Side-Chain Choices in a Minibinder Against Profilin

A tryptophan on a helix of profilin marks the site considered here. Leucines and isoleucines surround it, and acidic residues line the same helix. The target is the profilin of the bivalve group Autobranchia, and the binder is a 63-residue protein of three helices.

Target sequence: MEVSRLENSSLREEYVLKLWDSYILDNLVEADPCQIGIYDVRTKRRITSSDGFWVSPKELEVVIEGVTYPDLVQRNGLVINGKTYDVRLADGKNGIFARKEFHGCTVCKTFTLLIIAVTDERYEAKVCNEQVMKLGDFLRRAGL

Starting binder: MSRAEKKARAREILEQIRALVREWRATGDLELKREIGRKFDELDEVLPGNMLVRVFRSYVMSL

The predicted pose of the binder on its target:
């Protein structure tokens, strides 16, 4: 809403680009070990993903619904790229944090995007979750 | 490279990306879009595997 109140799409685009610059420069993070997939939440179209990171349309359907209705994934787990993660936290609104042994999985939903990130045992899954959910907060502020 | 050096380099690249986007939107020249992609490759070298950069790249390349 706030971004869409700008005069036209060209001016809004320039404003959003400047917000991105500020956000990236103010929130510099060293190399990130997460495998990541980013999807359009409405169409389930893949926007970008790490090499070898695949989430099927069926998996996406369940994940998106599970963000709003965690009961759908709490008993049987969250299935991402063919792997089942045990749900540890789910707020019923913005995201899910799940684990499989020493691996972590974070799902973050914004107005338009679904972000899925997984980590292995070399990195702290809770730190990755914090970073991804913070990104989700930024995206929502930017109207995404 | 130090954190300050990474920030200064990233700022330069981000400014270059914005300038290229303006020119590409004004002209429709696909070579400019490819140059934007190359600038994102440079940014990825400064901030390897950065989630913010990945999301930003997907946003810009989808314009």
């Amino acid at each position: 809403m706030e971004v869409s109140r700008l005069e036209n799409s060209s001016l809004r685009e320039e404003y959003v680009l400047k917000l991105w610059d500020s956000y990236i420069l103010d929130n510099l993070v060293e190399a990130d070990p997460c495998q990541i997939g980013i999807y359009d939440v409405r169409t389930k179209r893949r926007i970008t993903s790490s090499d070898g990171f695949w989430v099927s349309p069926k998996e996406l359907e369940v994940v998106i619904e599970g963000v709003t209705y965690p009961d759908l994934v709490q008993r049987n787990g969250l299935v991402i790229n063919g792997k089942t993660y045990d749900v540890r936290l789910a707020d019923g609104k913005n995201g899910i944090f799940a684990r499989k042994e020493f691996h972590g999985c974070t799902v973050c939903k914004t107005f338009t995007l679904l972000i899925i990130a997984v980590t292995d045992e070399r990195y702290e899954a809770k730190v990755c979750n914090e970073q991804v959910m913070k990104l989700g907060d930024f995206l929502r502020r930017a109207g995404l | 490279m130090s954190r300050a050096e990474k920030k200064a380099r990233a700022r330069e690249i981000l400014e270059q990306i914005r300038a290229l986007v303006r020119e590409w939107r004004a002209t429709g020249d696909l070579e400019l879009k490819r140059e934007i992609g190359r600038k994102f490759d440079e940014l990825d070298e400064v901030l390897p595997g950065n989630m913010l950069v990945r999301v930003f790249r997907s946003y810009v390349m989808s314009l």

All structures and changes in binding described here are computational predictions, not experimental observations.

In the starting complex, binder helix 1 lies along the target helix, setting L14 and V21 against it and pairing R18, R22 and R25 with target D21, E14 and E13, respectively. Binder helix 3 brings V55, F56 and Y59 up to the tryptophan, W20. Each design is made from and compared with the template, meaning the best design so far.

(1) The double mutation R54E/V55F is predicted to be deleterious. In the template, these helix 3 neighbours both touch nonpolar groups: R54 rests on target I36, and V55 sits among target W20, I38 and L139. The mutant has no reliable placement on the target, so its contacts are unknown. The phenyl ring may be too bulky, or the charge reversal may be unfavourable, but the two effects cannot be separated. The starting binder remains the template.

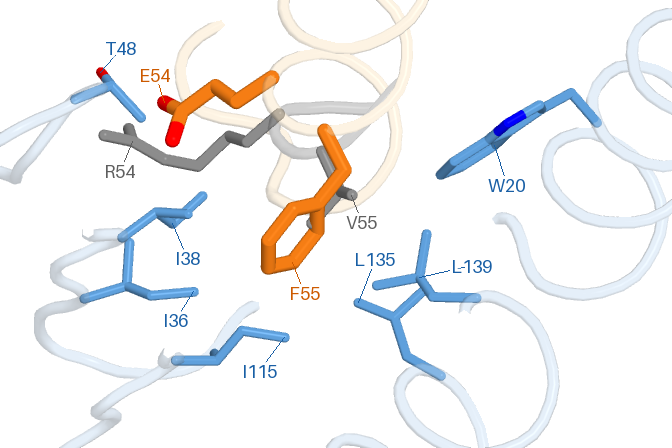
R54E/V55F near target W20, I36, I38 and L139, with old side chains in gray, new ones in orange and target residues in blue. Each close-up shows one of several predicted models, with close polar atoms joined by dashes; the text counts only contacts that most of the models share.

(2) With V55E, predicted affinity falls sharply, and the mutation is discarded. No dependable bound structure emerges, but the valine's surroundings suggest a cause. A carboxylate placed among target W20, I38 and L139 would have to shed water without finding a countercharge, which is usually costly.

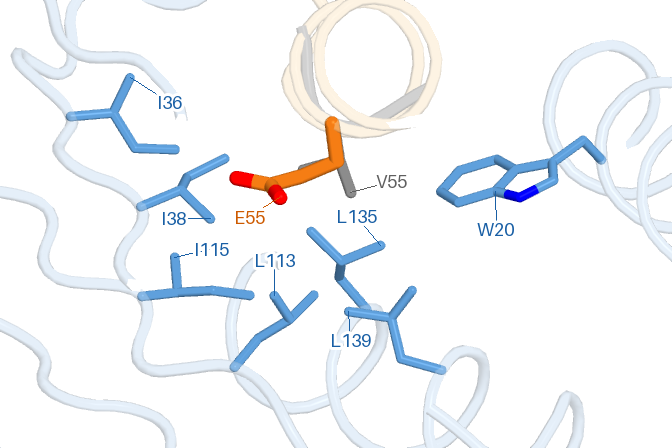
V55E, laid onto the template's pose, among target W20, I38, L135 and L139.

(3) The L14E design is expected to be a weaker binder. On helix 1, the leucine lies against target D21, I24 and L25, whereas the position of the glutamate mutant is uncertain. Glutamate probably covers the two aliphatic residues poorly and may also be repelled by D21. Leucine is retained.

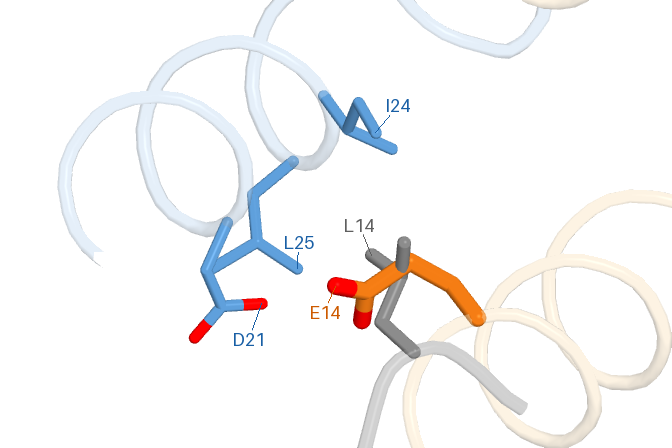
L14E beside target D21, I24 and L25.

(4) R11W lowers predicted affinity and is not kept. The arginine, on helix 1, leans on target L25, a reminder that a charged residue can pack through its hydrocarbon stem. The tryptophan design cannot be placed with confidence. A rigid double ring may fit here less readily than a flexible chain, and the loss of positive charge near an acidic helix could also matter.

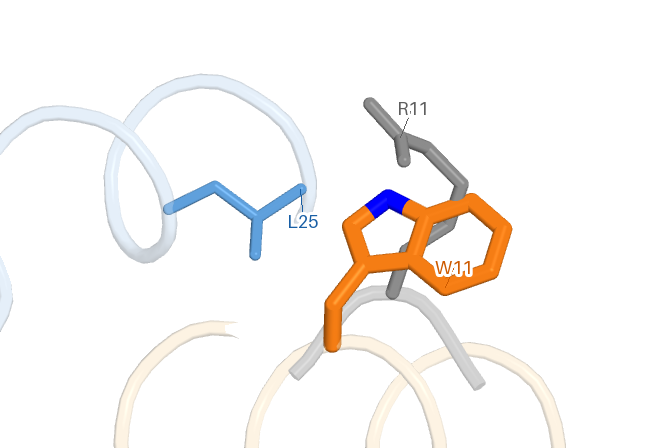
R11W next to target L25.

(5) L52P is predicted to be strongly beneficial. Near the start of helix 3, the leucine touches target Y23, I24, N27 and L135, while the proline keeps only Y23. Elsewhere, however, binder R3 now reaches target L28, and binder V53 meets target I24. A plausible reading is that the shorter side chain lets the rest of the binder settle more favourably. Proline is also commonly tolerated in the first turn of a helix. This design becomes the template.

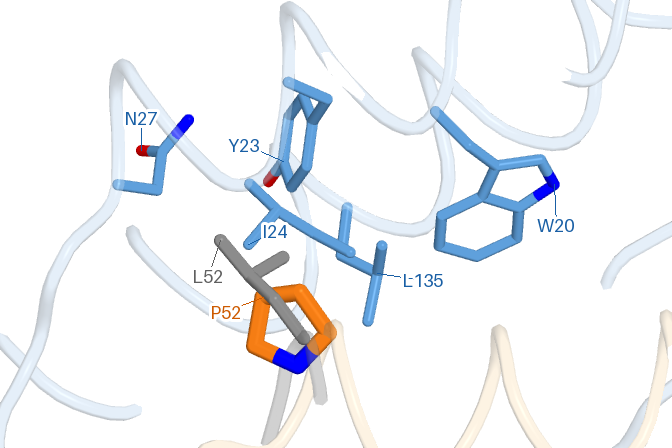
L52P with target Y23, I24, N27 and L135.

(6) Predicted affinity falls steeply with K7L. Leucine at this helix 1 position touches target L25 and L28, just as lysine does, but the contact between binder R3 and target L28 disappears. That loss may not account for so large an effect, and removing a positive charge near an acidic surface could contribute. Nonpolar neighbours alone are thus a poor guide to the best side chain. Lysine stays.

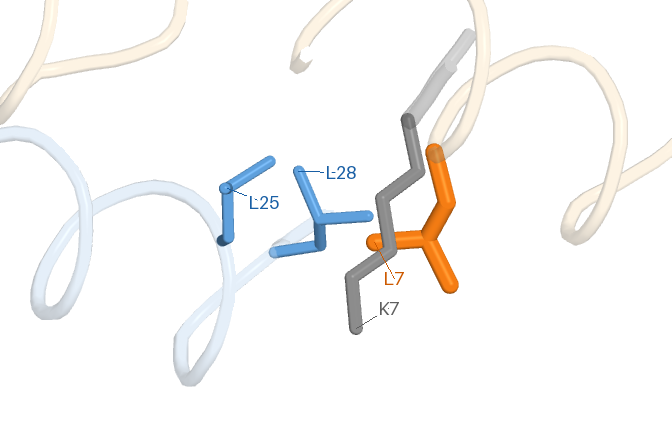
K7L against target L25 and L28.

(7) P52N is expected to give a much stronger binder. Asparagine keeps the proline's contact with target Y23, and the differences again appear elsewhere. Binder M51 lies against target Q131, and binder R54 forms hydrogen bonds to target T48 and the backbone of S49. Since both proline and asparagine improve on leucine, position 52 seems to favour a compact residue that lets helix 3 seat well, and a polar amide may suit the neighbourhood of target Y23 and N27. The N52 design is the new template.

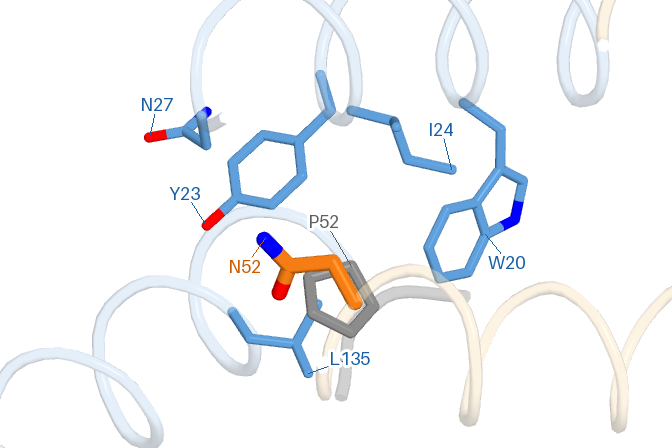
P52N with target Y23, I24 and N27.

(8) S58A is predicted to be neutral. The serine, on helix 3, only grazes target I47, whereas alanine rests on target I38. Binder V55 gains target I115 but loses L139, and binder R54 gives up its hydrogen bond to target T48. The gains and losses appear to cancel, and the template is unchanged.

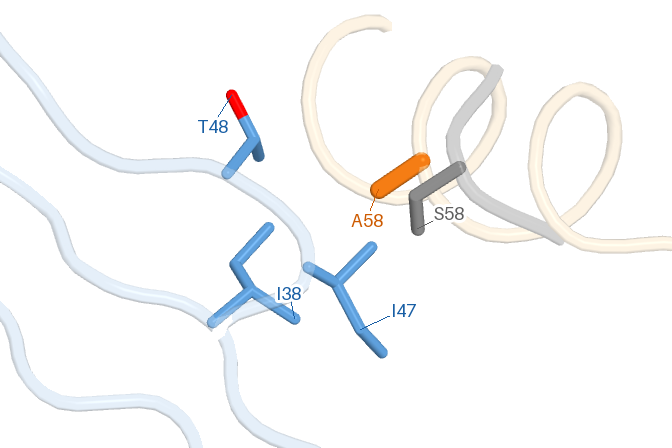
S58A near target I38, I47 and T48.

(9) With N50S/F56Y, predicted affinity rises. In the loop before helix 3, N50 hydrogen-bonds to the backbone of target V29, while serine merely brushes target D32. Tyrosine at 56 preserves the phenylalanine's contacts with target L17, W20 and I24 and adds a hydroxyl to the ring. Binder R54 gains target I38 but loses its bond to the S49 backbone, and binder V53 parts from target I24. These exchanges do not clearly explain the improvement, and neither mutation can be credited alone. Both pass into the template.

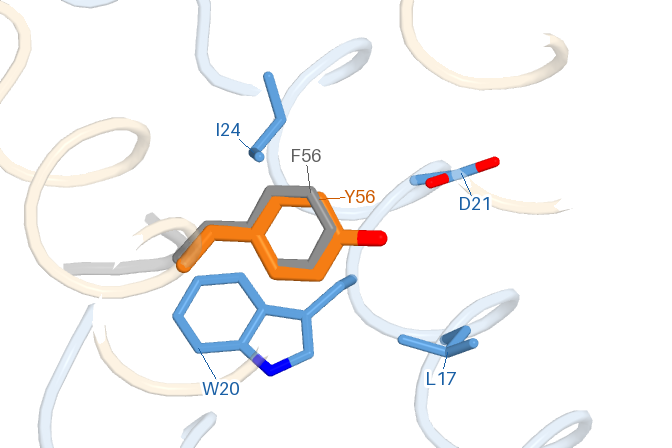
F56Y among target L17, W20, D21 and I24.

(10) A4E/W24Y leaves predicted affinity about where it was. Both positions are on helix 1, and neither makes a lasting contact with the target before or after mutation, which probably explains the indifference. The pair is not adopted.

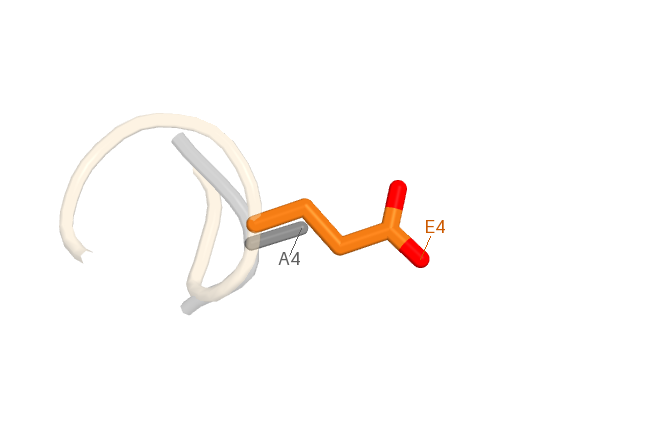
A4E, with no target residue close enough to be drawn.

(11) The G37A design is expected to bind about as well as the template. Alanine generally favours a helix more than glycine does, but neither residue engages the target from this site on helix 2. Any gain in helix stability does not show in the predicted binding, and glycine remains.

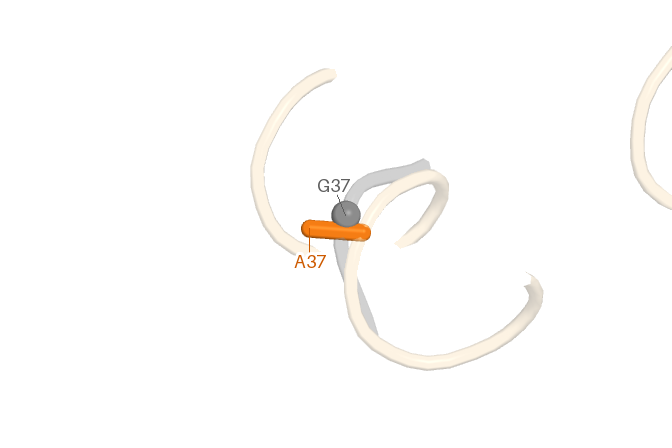
G37A, with no target residue near enough to appear.

(12) For R25K, the prediction is neutral. Lysine on helix 1 maintains the arginine's salt bridge to target E13, which suggests that either long, positive side chain can serve. The template keeps arginine.

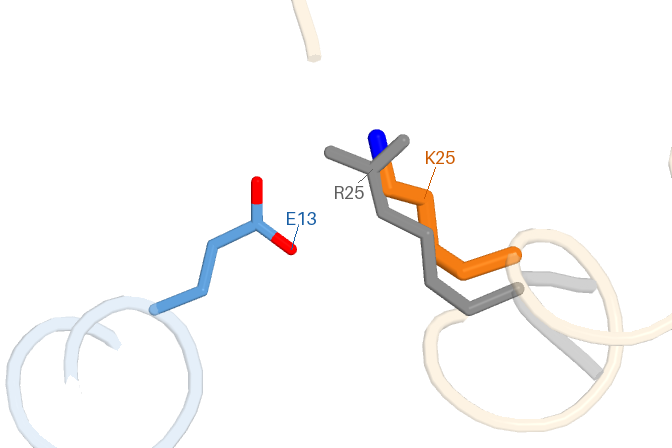
R25K opposite target E13.

(13) V21L makes no appreciable difference to predicted affinity and is set aside. Both side chains reach from helix 1 to target L17, and the larger one finds no new partner. The position apparently has room for an extra carbon but gains nothing from it.

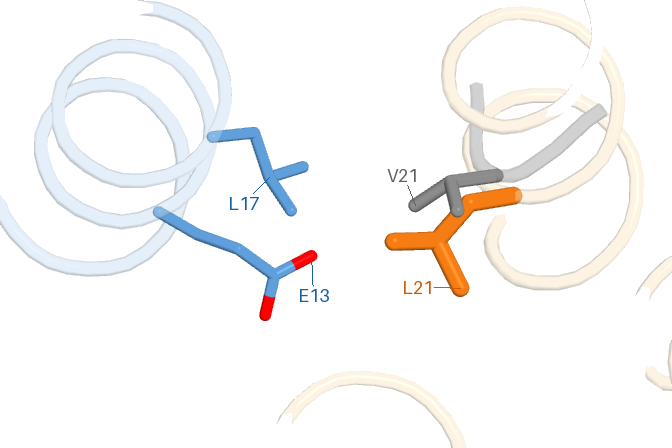
V21L near target E13 and L17.

(14) A4E on its own is predicted to be neutral. As in design 10, neither alanine nor glutamate holds a contact with the target. An added negative charge seems tolerable where it stays out of the interface. The template is left as it is.

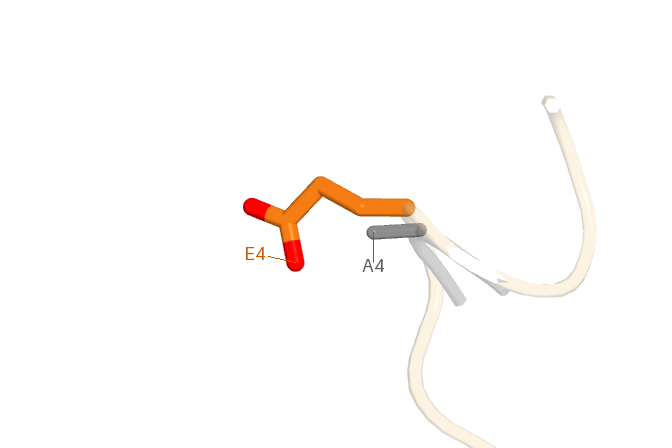
The single mutation A4E, with no target residue within drawing range.

(15) V55R is expected to make a far weaker binder and is rejected. Valine in the current template touches target W20, I38, L135 and L139. Arginine touches all of these and L113 as well, while binder R54 loses its packing against target I36 and I38. A longer list of contacts need not mean a better fit: the mutation probably forces a large, charged group into a nonpolar pocket and displaces its neighbour.

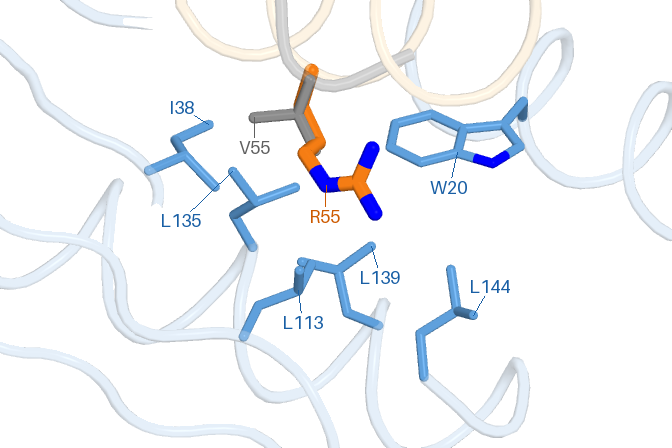
V55R among target W20, I38, L113, L135 and L139.

(16) Predicted affinity falls with V55I. Isoleucine retains target W20, I38 and L135 but exchanges L139 for I115, and binder R54 comes away from target I38. Because the side chain is still nonpolar and branched, the likely problem is its additional carbon. Together with the other replacements at 55, this points to a pocket that selects for size as well as chemistry. Valine is kept.

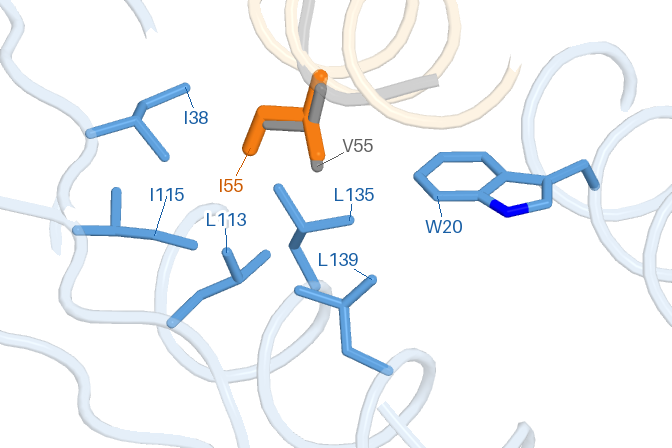
V55I among target W20, I38, I115, L135 and L139.

(17) The pair W24Y/D44E is predicted to be neutral and is not carried forward. One aromatic residue replaces another on helix 1, and one acid replaces another on helix 2. Neither position has a persistent target contact in either form, consistent with the lack of effect.

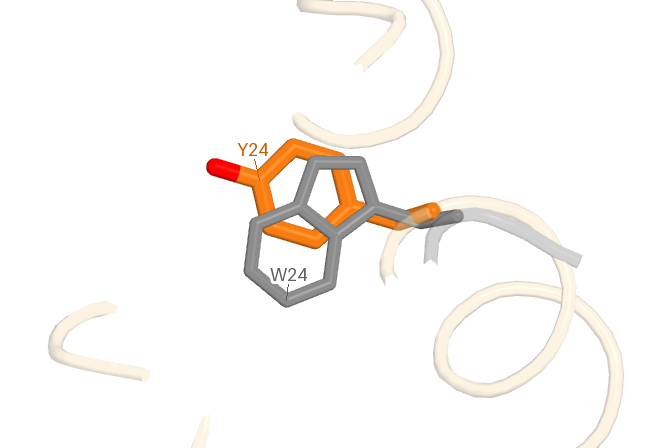
W24Y, with no target residue close enough to show.

(18) L14K/L63F is predicted to be strongly deleterious. In the template, L14 covers target D21, I24 and L25, and the terminal L63 lies against target E13. The mutant yields no trustworthy bound arrangement. Taken with L14E, the result suggests that position 14 accepts charge of either sign poorly, although the phenylalanine could also be responsible. Both leucines stay.

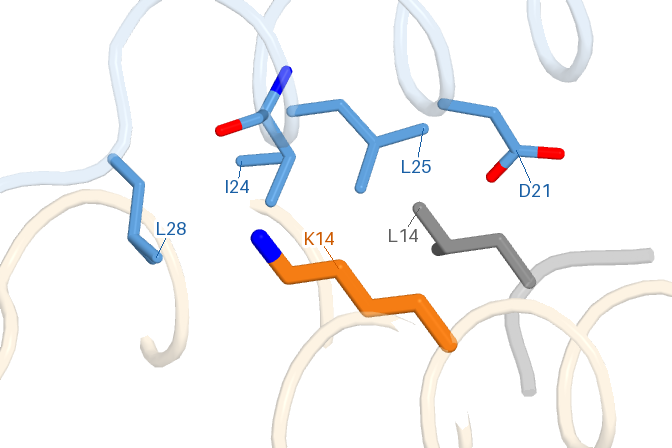
L14K beside target D21, I24, L25 and L28.

(19) With Q16E, predicted affinity is essentially unchanged. Although it belongs to helix 1, position 16 does not engage the target steadily as either amide or acid, so the new charge presumably has little to act on. The template retains glutamine.

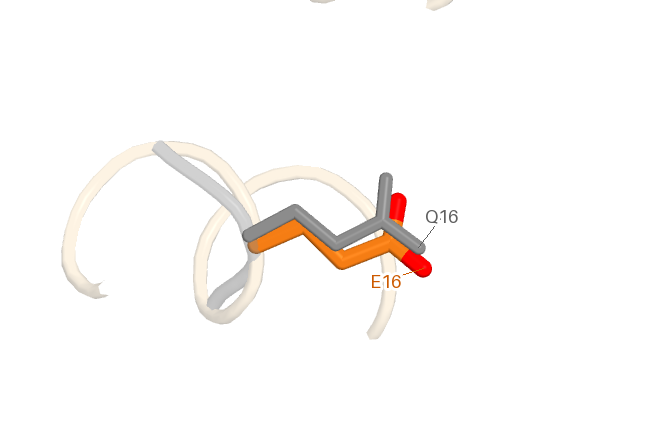
Q16E, with no target residue near enough to be included.

The best design overall is design 9, which differs from the starting binder by N50S/L52N/F56Y. It is expected to be a much stronger binder than the start, and its interface is modelled with confidence.

Final binder: MSRAEKKARAREILEQIRALVREWRATGDLELKREIGRKFDELDEVLPGSMNVRVYRSYVMSL

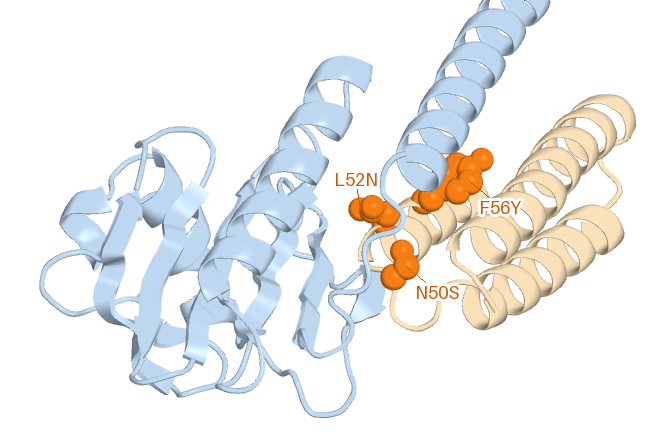
The whole final complex, with the target in pale blue, the binder in pale orange and the side chains changed by N50S/L52N/F56Y as orange spheres.

Against this target, the predictions favour a closely fitted nonpolar centre flanked by positive charge. On binder helix 3, valine is the preferred residue of those tried at 55, in the pocket formed by target W20, I38, L135 and L139. Aromatic rings at 56 and 59 cover target L17 and W20, with Y56 favoured in combination with binder S50. Position 52 does best with a compact residue, especially asparagine, which in the final complex touches target Y23 and hydrogen-bonds to the backbone of N27. Nearby, binder R54 reaches target I36, I38 and T48.

On binder helix 1, the predictions favour leucine at 14, valine or leucine at 21, and the long basic side chains K7 and R11 over target L25. Binder K6, R18, R22 and R25 pair with the target's acids, though only 25 is varied here, and it accepts lysine equally. The changes to avoid are charge or extra bulk at 55, a return to leucine at 52, glutamate and possibly lysine at 14, leucine at 7 and tryptophan at 11. The mutations tried outside the interface offer no predicted gain.